The starting design is a 69-residue minibinder that lays its second and third helices against a largely helical face of its target, hemerythrin.

Target sequence: MDFIVWNDTYSLNVANINEQHKELFELINNFYRGVDKSINKKTLSKVLAEFLNYTKYHFSTEETFLHKHDYPYYEEHKLVHDKFIMEIVDFQKAFNNDDIQPTIELLKFIKNWLISHIFIMDKQYSTYFQENDMIPG

Starting binder: DDDDDDDDSADGRRRRRRRRLRRFTRFNKRIAIRFLRRAERNGASPAMIAGIRKIIREYEAQEEELDAQ

In silico complex, binder last:
């Protein structure tokens, strides 16, 4: 059973961003499965790194799109992205240093953050661009 | 400014991380509240309003969980 499941309520009017969100969901599911099955640390560290790297790529894609089109809340959106990255990087460092172990509670935090971010902030920029005929940008 | 900031032990590091995570959760809740108010002013659908309110309640629950740890 997948830990996070895509459904159409997450869909934006930007097809490539939808595909990137689906990839993030799959990376989170991979991380969850690694934690759930207690896979070795080296492998789990690689799974976490893949999630973090793709998240950075995805955020850069969104930020470039928002900046190019002068989205009024670009700085707010970027700040939220930057803070999430900081939290995951801090976790990654602590995990790699054996200071903490990933838990299902951490995975729930990541999942809930992503779902909330898409529903609240990403939907707002999607609506903004639709109303201003900027899709696909 | 308590001794959590100066404590390099495993317990000290764990407490600092919990505080960071609680601050991040509170930040996200404030963002959600701001977006709720924007949605209300702009006449967003009842479903959108309810969804944002649910997210705010989830952040409140996360804050409480982190406070209990």
């Amino acid at each position: 059973m997948d830990f996070i499941v895509w459904n159409d309520t997450y869909s934006l009017n930007v097809a490539n961003i939808n595909e990137q969100h689906k990839e993030l969901f799959e990376l989170i599911n991979n991380f969850y499965r690694g934690v759930d099955k207690s896979i070795n640390k080296k492998t789990l560290s690689k799974v976490l790194a893949e999630f973090l790297n793709y998240t950075k790529y995805h955020f850069s894609t969104e930020e470039t799109f928002l900046h190019k089109h002068d989205y009024p809340y670009y700085e707010e959106h970027k700040l939220v992205h930057d803070k999430f990255i900081m939290e995951i990087v801090d976790f990654q460092k602590a995990f790699n240093n054996d200071d903490i172990q990933p838990t299902i509670e951490l995975l729930k935090f990541i999942k809930n953050w992503l779902i909330s971010h898409i529903f609240i902030m990403d939907k707002q920029y999607s609506t903004y661009f639709q109303e201003n005929d900027m899709i696909p940008g | 400014d308590d001794d959590d900031d100066d404590d390099d032990s495993a317990d000290g590091r764990r407490r600092r991380r919990r505080r960071r995570l609680r601050r991040f959760t509170r930040f996200n809740k404030r963002i959600a509240i701001r977006f709720l108010r924007r949605a209300e002013r702009n006449g967003a659908s009842p479903a959108m309003i309810a969804g944002i309110r649910k997210i705010i309640r989830e952040y409140e629950a996360q804050e409480e969980e982190l406070d209990a740890q």

Structures are computed rather than measured, as is every verdict on whether a change helps, harms or preserves binding.

Along binder helix 2, R13, R17, R20, R34 and R38 pair with target carboxylates, while L21, F24, F27, I31 and F35 provide nonpolar packing. Helix 3 rests near the target's S116, F119 and I120. Each round makes substitutions in the best binder so far, the template.

Round 1 sets F35Y with I55V against the starting design, and predicted binding is superior. On helix 2, Y35 keeps the old ring's packing on the target's E76, I120, M121 and Q124, and adds a hydrogen bond to E76. On helix 3, the smaller V55 still meets target S116 and I120 but gives up F119. The new hydroxyl is a plausible cause, though the two substitutions are not separated. Both enter the template.

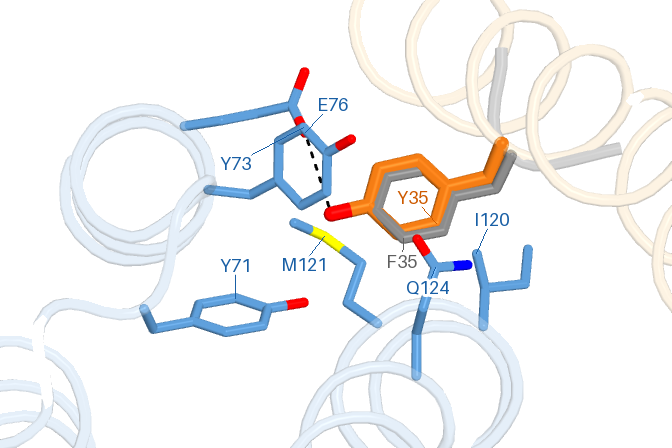
F35Y near target E76, I120, M121 and Q124, with the old side chain gray, the new one orange and target residues blue. Only one of the repeated predictions is pictured each time, with dashes for its possible hydrogen bonds; only those that persist from model to model count as bonds in the text.

In round 2, M48Y strengthens the predicted association relative to the template. The helix 3 methionine lay against target F119; tyrosine instead packs on I120 and K123 and hydrogen-bonds to the I120 backbone. A long, rigid ring with a polar tip seems to suit this site. Binder R38 also gains a hydrogen bond to target Q124. Y48 is carried forward.

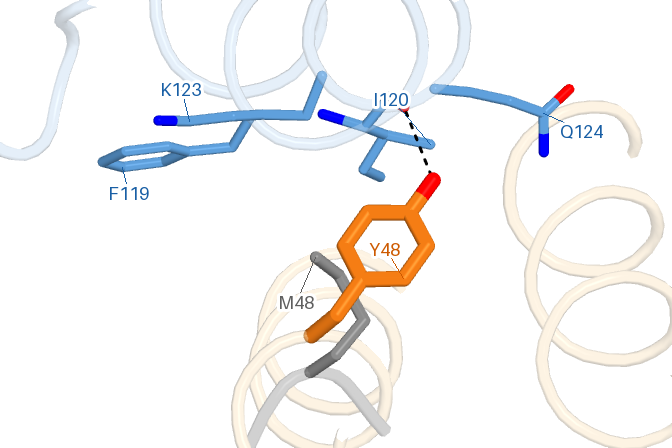
M48Y beside target F119, I120, K123 and Q124.

For the binder carrying F27Q and I52L in round 3, modelled association is strongly disfavored. F27 covered the target's L79, V80 and K83, whereas glutamine only grazes K83, and binder N28 loses its hydrogen bond to target W113. L52 still meets target I120, so suspicion falls on the missing ring, without proof. The template stays.

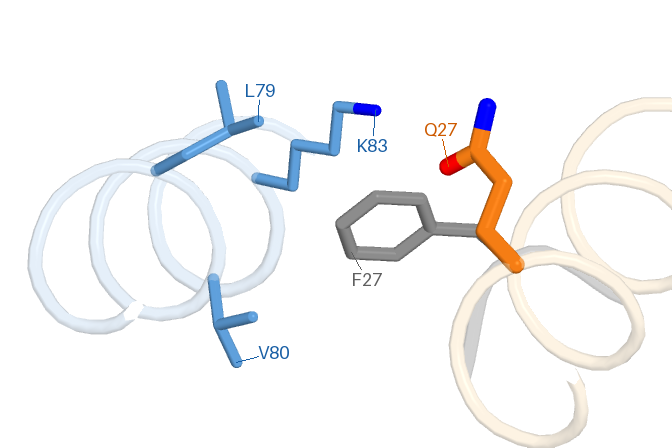
F27Q with target L79, V80 and K83.

Round 4 compares Y48H plus Y59H with the template, and computed binding is inferior. Histidine at 48 merely brushes target F119, losing the packing and backbone hydrogen bond, probably because it is too short. Position 59 has only marginal contact with either ring. Neither substitution is kept.

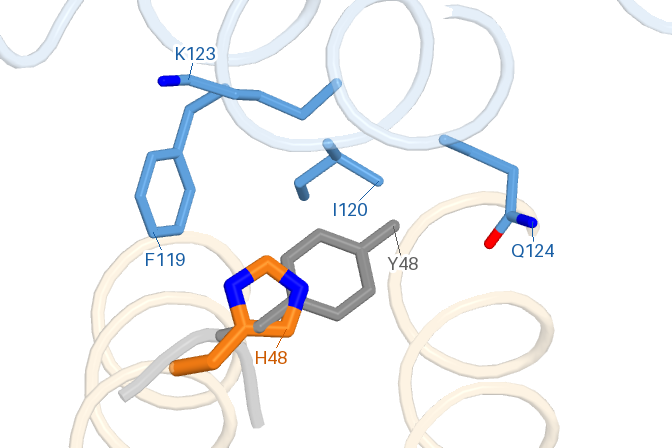
Y48H near target F119, I120, K123 and Q124.

In round 5, R17F with A32V weakens the predicted association. On helix 2, F17 retains arginine's packing on target F91 and I100 but cannot form its salt bridge to D90. V32 presses on target I120, which alanine scarcely reached. Either lost charge pairing or crowding could be responsible, and both substitutions are dropped.

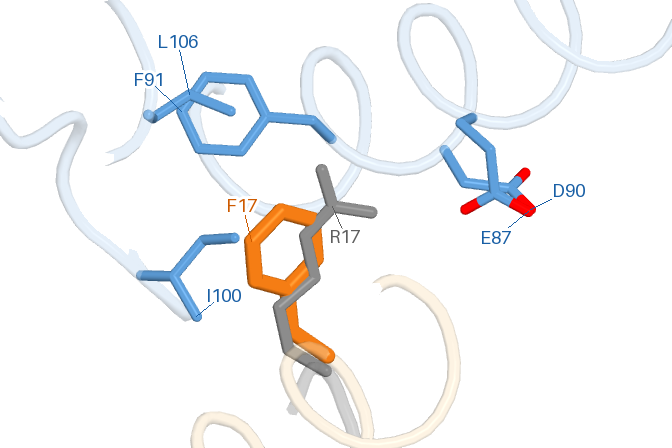
R17F among target E87, D90, F91, I100 and L106.

With R38H in round 6, association is predicted to be less favorable than the template's. Arginine does three jobs on the target: it packs on Y73, forms a salt bridge with E76 and hydrogen-bonds to Q124. Histidine manages only the first, and nearby binder Y35 loses its hold on E76. The long guanidinium side chain appears to support a small network, and it stays.

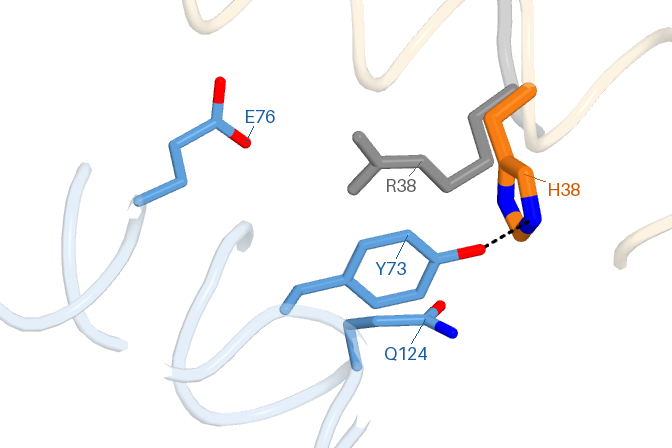
R38H facing target Y73, E76 and Q124.

Round 7 pairs R38K with Y48Q, and predicted binding is far inferior. Lysine keeps the positive charge and the packing on target Y73, yet engages neither E76 nor Q124. Q48 finds no lasting partner. With two sites disrupted together, the blame cannot be divided, and the pair is discarded.

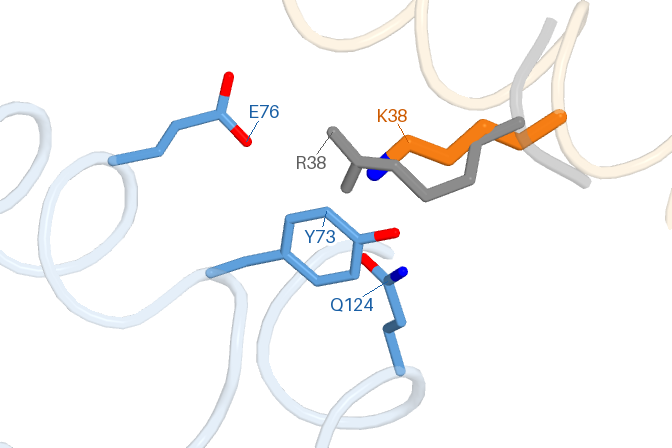
R38K with target Y73, E76 and Q124.

In round 8, R38A greatly weakens the modelled association. Alanine makes none of arginine's contacts, and the binder also loses Y35's packing on target E76 and Y48's on I120. This single substitution, which is not retained, suggests that R38 helps seat its neighbors.

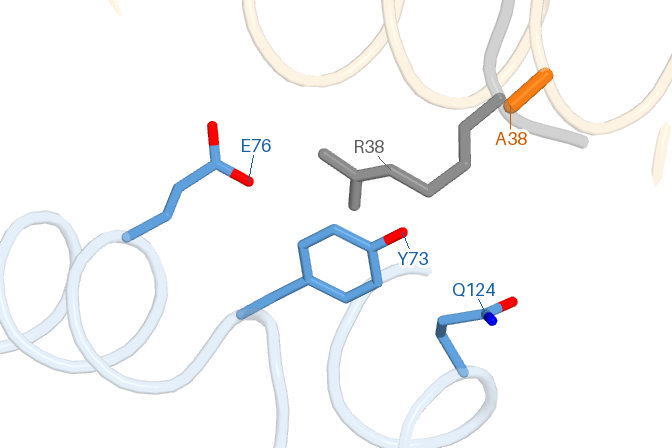
R38A opposite target Y73, E76 and Q124.

For R57A in round 9, predicted association is on par with the template. Neither side chain at this helix 3 position contacts the target consistently, which probably explains the indifference. The template is unchanged.

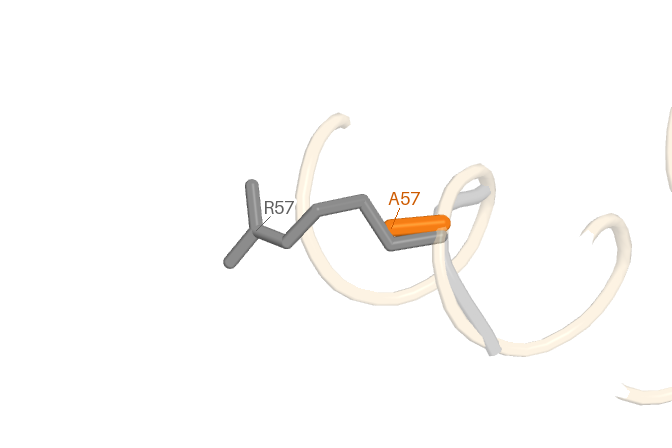
R57A, with no target residue close enough to draw.

Round 10 sets R38L with Y48Q against the template, and computed binding is inferior. Leucine packs on target Q124 but offers no polar bonds, while Q48 only skims F119. Both are left behind. The contacts do not explain why this pair suffers less than the lysine pair.

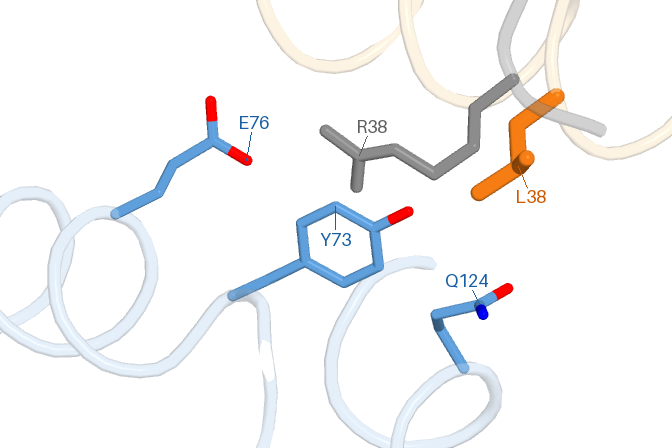
R38L beside target Y73, E76 and Q124.

In round 11, F27Q with I31L weakens the predicted association. Glutamine again leaves target L79 and V80, and the bond from binder N28 to target W113 again disappears. L31 keeps target V80 but trades M121 for E76. Two setbacks sharing F27Q point toward a need for the ring, although it is never replaced alone. F27 and I31 remain.

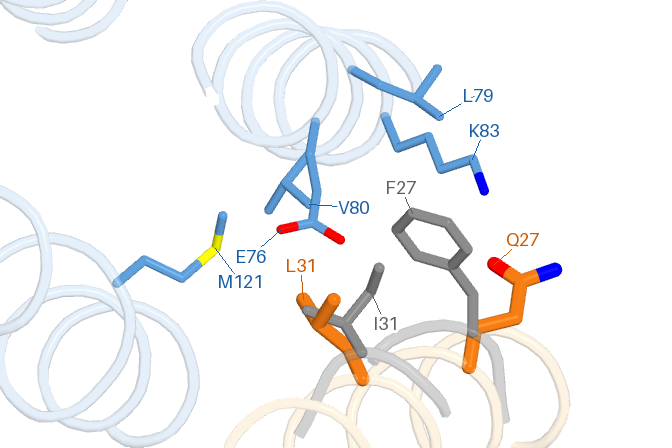
I31L and F27Q near target E76, L79, V80, K83 and M121.

For the binder carrying R20G and E65A in round 12, modelled association matches the template's. Glycine forfeits the helix 2 salt bridges to target E87 and D90, while position 65 on helix 3 has no stable contact before or after. Those bridges may contribute little, perhaps because water competes for the charges. The template stands.

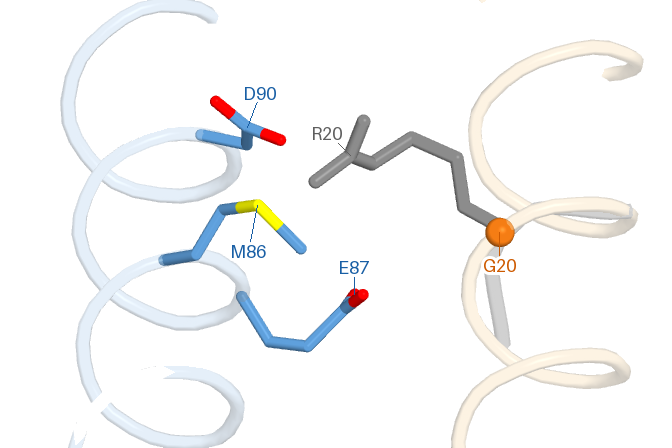
R20G with target M86, E87 and D90.

Round 13 tests R38E, and predicted binding is inferior. Glutamate holds no target residue, and binder Y35 no longer packs on target E76. Repulsion from E76 is conceivable, but alanine fares worse still, so losing arginine's interactions is the likelier common cause. The contacts leave that ordering unexplained. R38 stays.

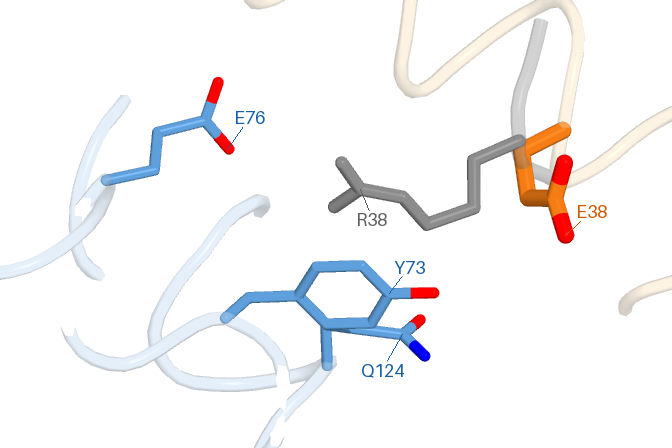
R38E facing target Y73, E76 and Q124.

In round 14, A32P sharply weakens the computed association. Like alanine, proline only grazes target I120, but farther along the helix binder F27 loses target L79 and V80, and binder R20 loses its bridge to D90. Proline lacks a backbone amide hydrogen and probably distorts helix 2. Alanine is retained.

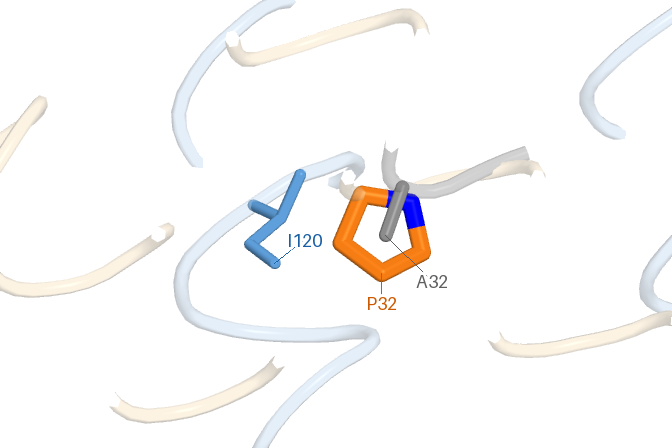
A32P next to target I120.

With I52W in round 15, predicted association is strongly disfavored. Tryptophan keeps the contact with target I120 and adds Q124, but binder Y48 loses both its packing and its hydrogen bond at I120. The bulky indole seems to displace a more valuable neighbor, which new hydrogen bonds elsewhere do not offset. I52 remains.

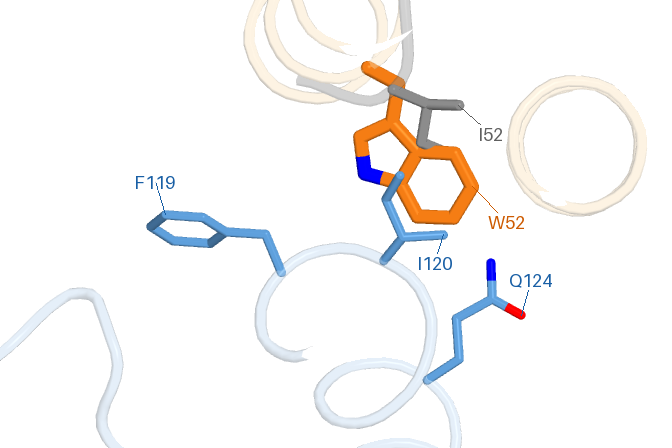
I52W among target F119, I120 and Q124.

Round 16 compares E58D with the template, and modelled binding is indistinguishable. The helix 3 glutamate hardly reaches target S116, and the shorter aspartate has no regular contact, so there is presumably little to lose. The substitution is not adopted.

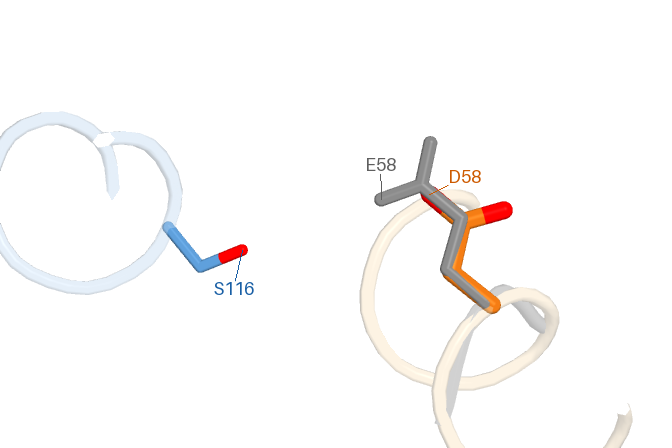
E58D near target S116.

In round 17, R13L with R20W leaves the predicted association essentially unaltered. L13 still packs on the target's loop residue D99, without the salt bridge. W20 exchanges its bridges for hydrogen bonds to target E87 and packing on E87, I88, F91 and L106. Meanwhile binder F24, F27 and I31 each shed a contact, so gains and losses may cancel. The template is kept.

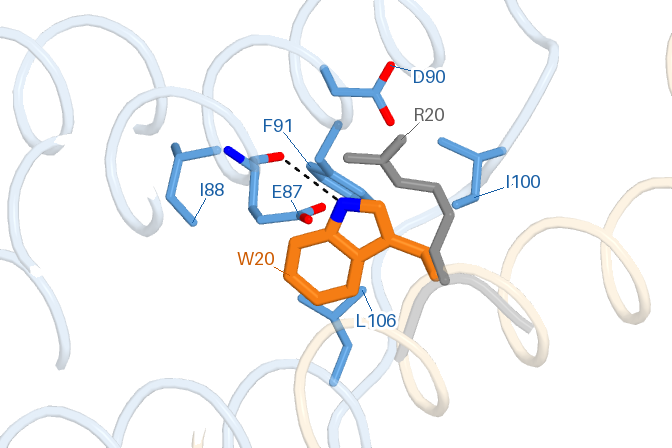
R20W near target E87, I88, D90, F91, I100 and L106, with the old binder laid onto the new pose.

The best design is therefore the round 2 template, carrying F35Y, M48Y and I55V. It is predicted to bind far better than the start, with a confidently modelled interface.

Final binder: DDDDDDDDSADGRRRRRRRRLRRFTRFNKRIAIRYLRRAERNGASPAYIAGIRKVIREYEAQEEELDAQ

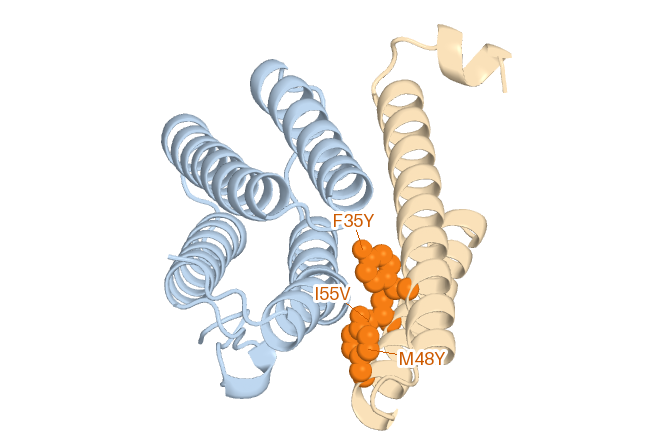
The whole final complex, target pale blue and binder pale orange, with side chains that differ from the start as orange spheres.

For this target, the predictions favor a binder that combines packing with polar bonds around the target's E76, I120 and Q124. The clearest preferences are arginine at binder position 38, bridging E76 and Q124, and tyrosine at 48, reaching the I120 backbone. Tyrosine at 35 with valine at 55 is favored as a pair, and a phenylalanine at 27 appears useful over target L79 and V80. Binder F24, lying against target F84, F109 and W113, looks central but is untested.

The predictions argue against replacing R38, even conservatively, shortening Y48, putting tryptophan in place of the compact aliphatic residue at 52, or interrupting helix 2 with proline. Binder positions 13, 20, 57, 58 and 65 tolerate the changes tried, so a salt bridge or a larger contact patch need not by itself improve predicted binding.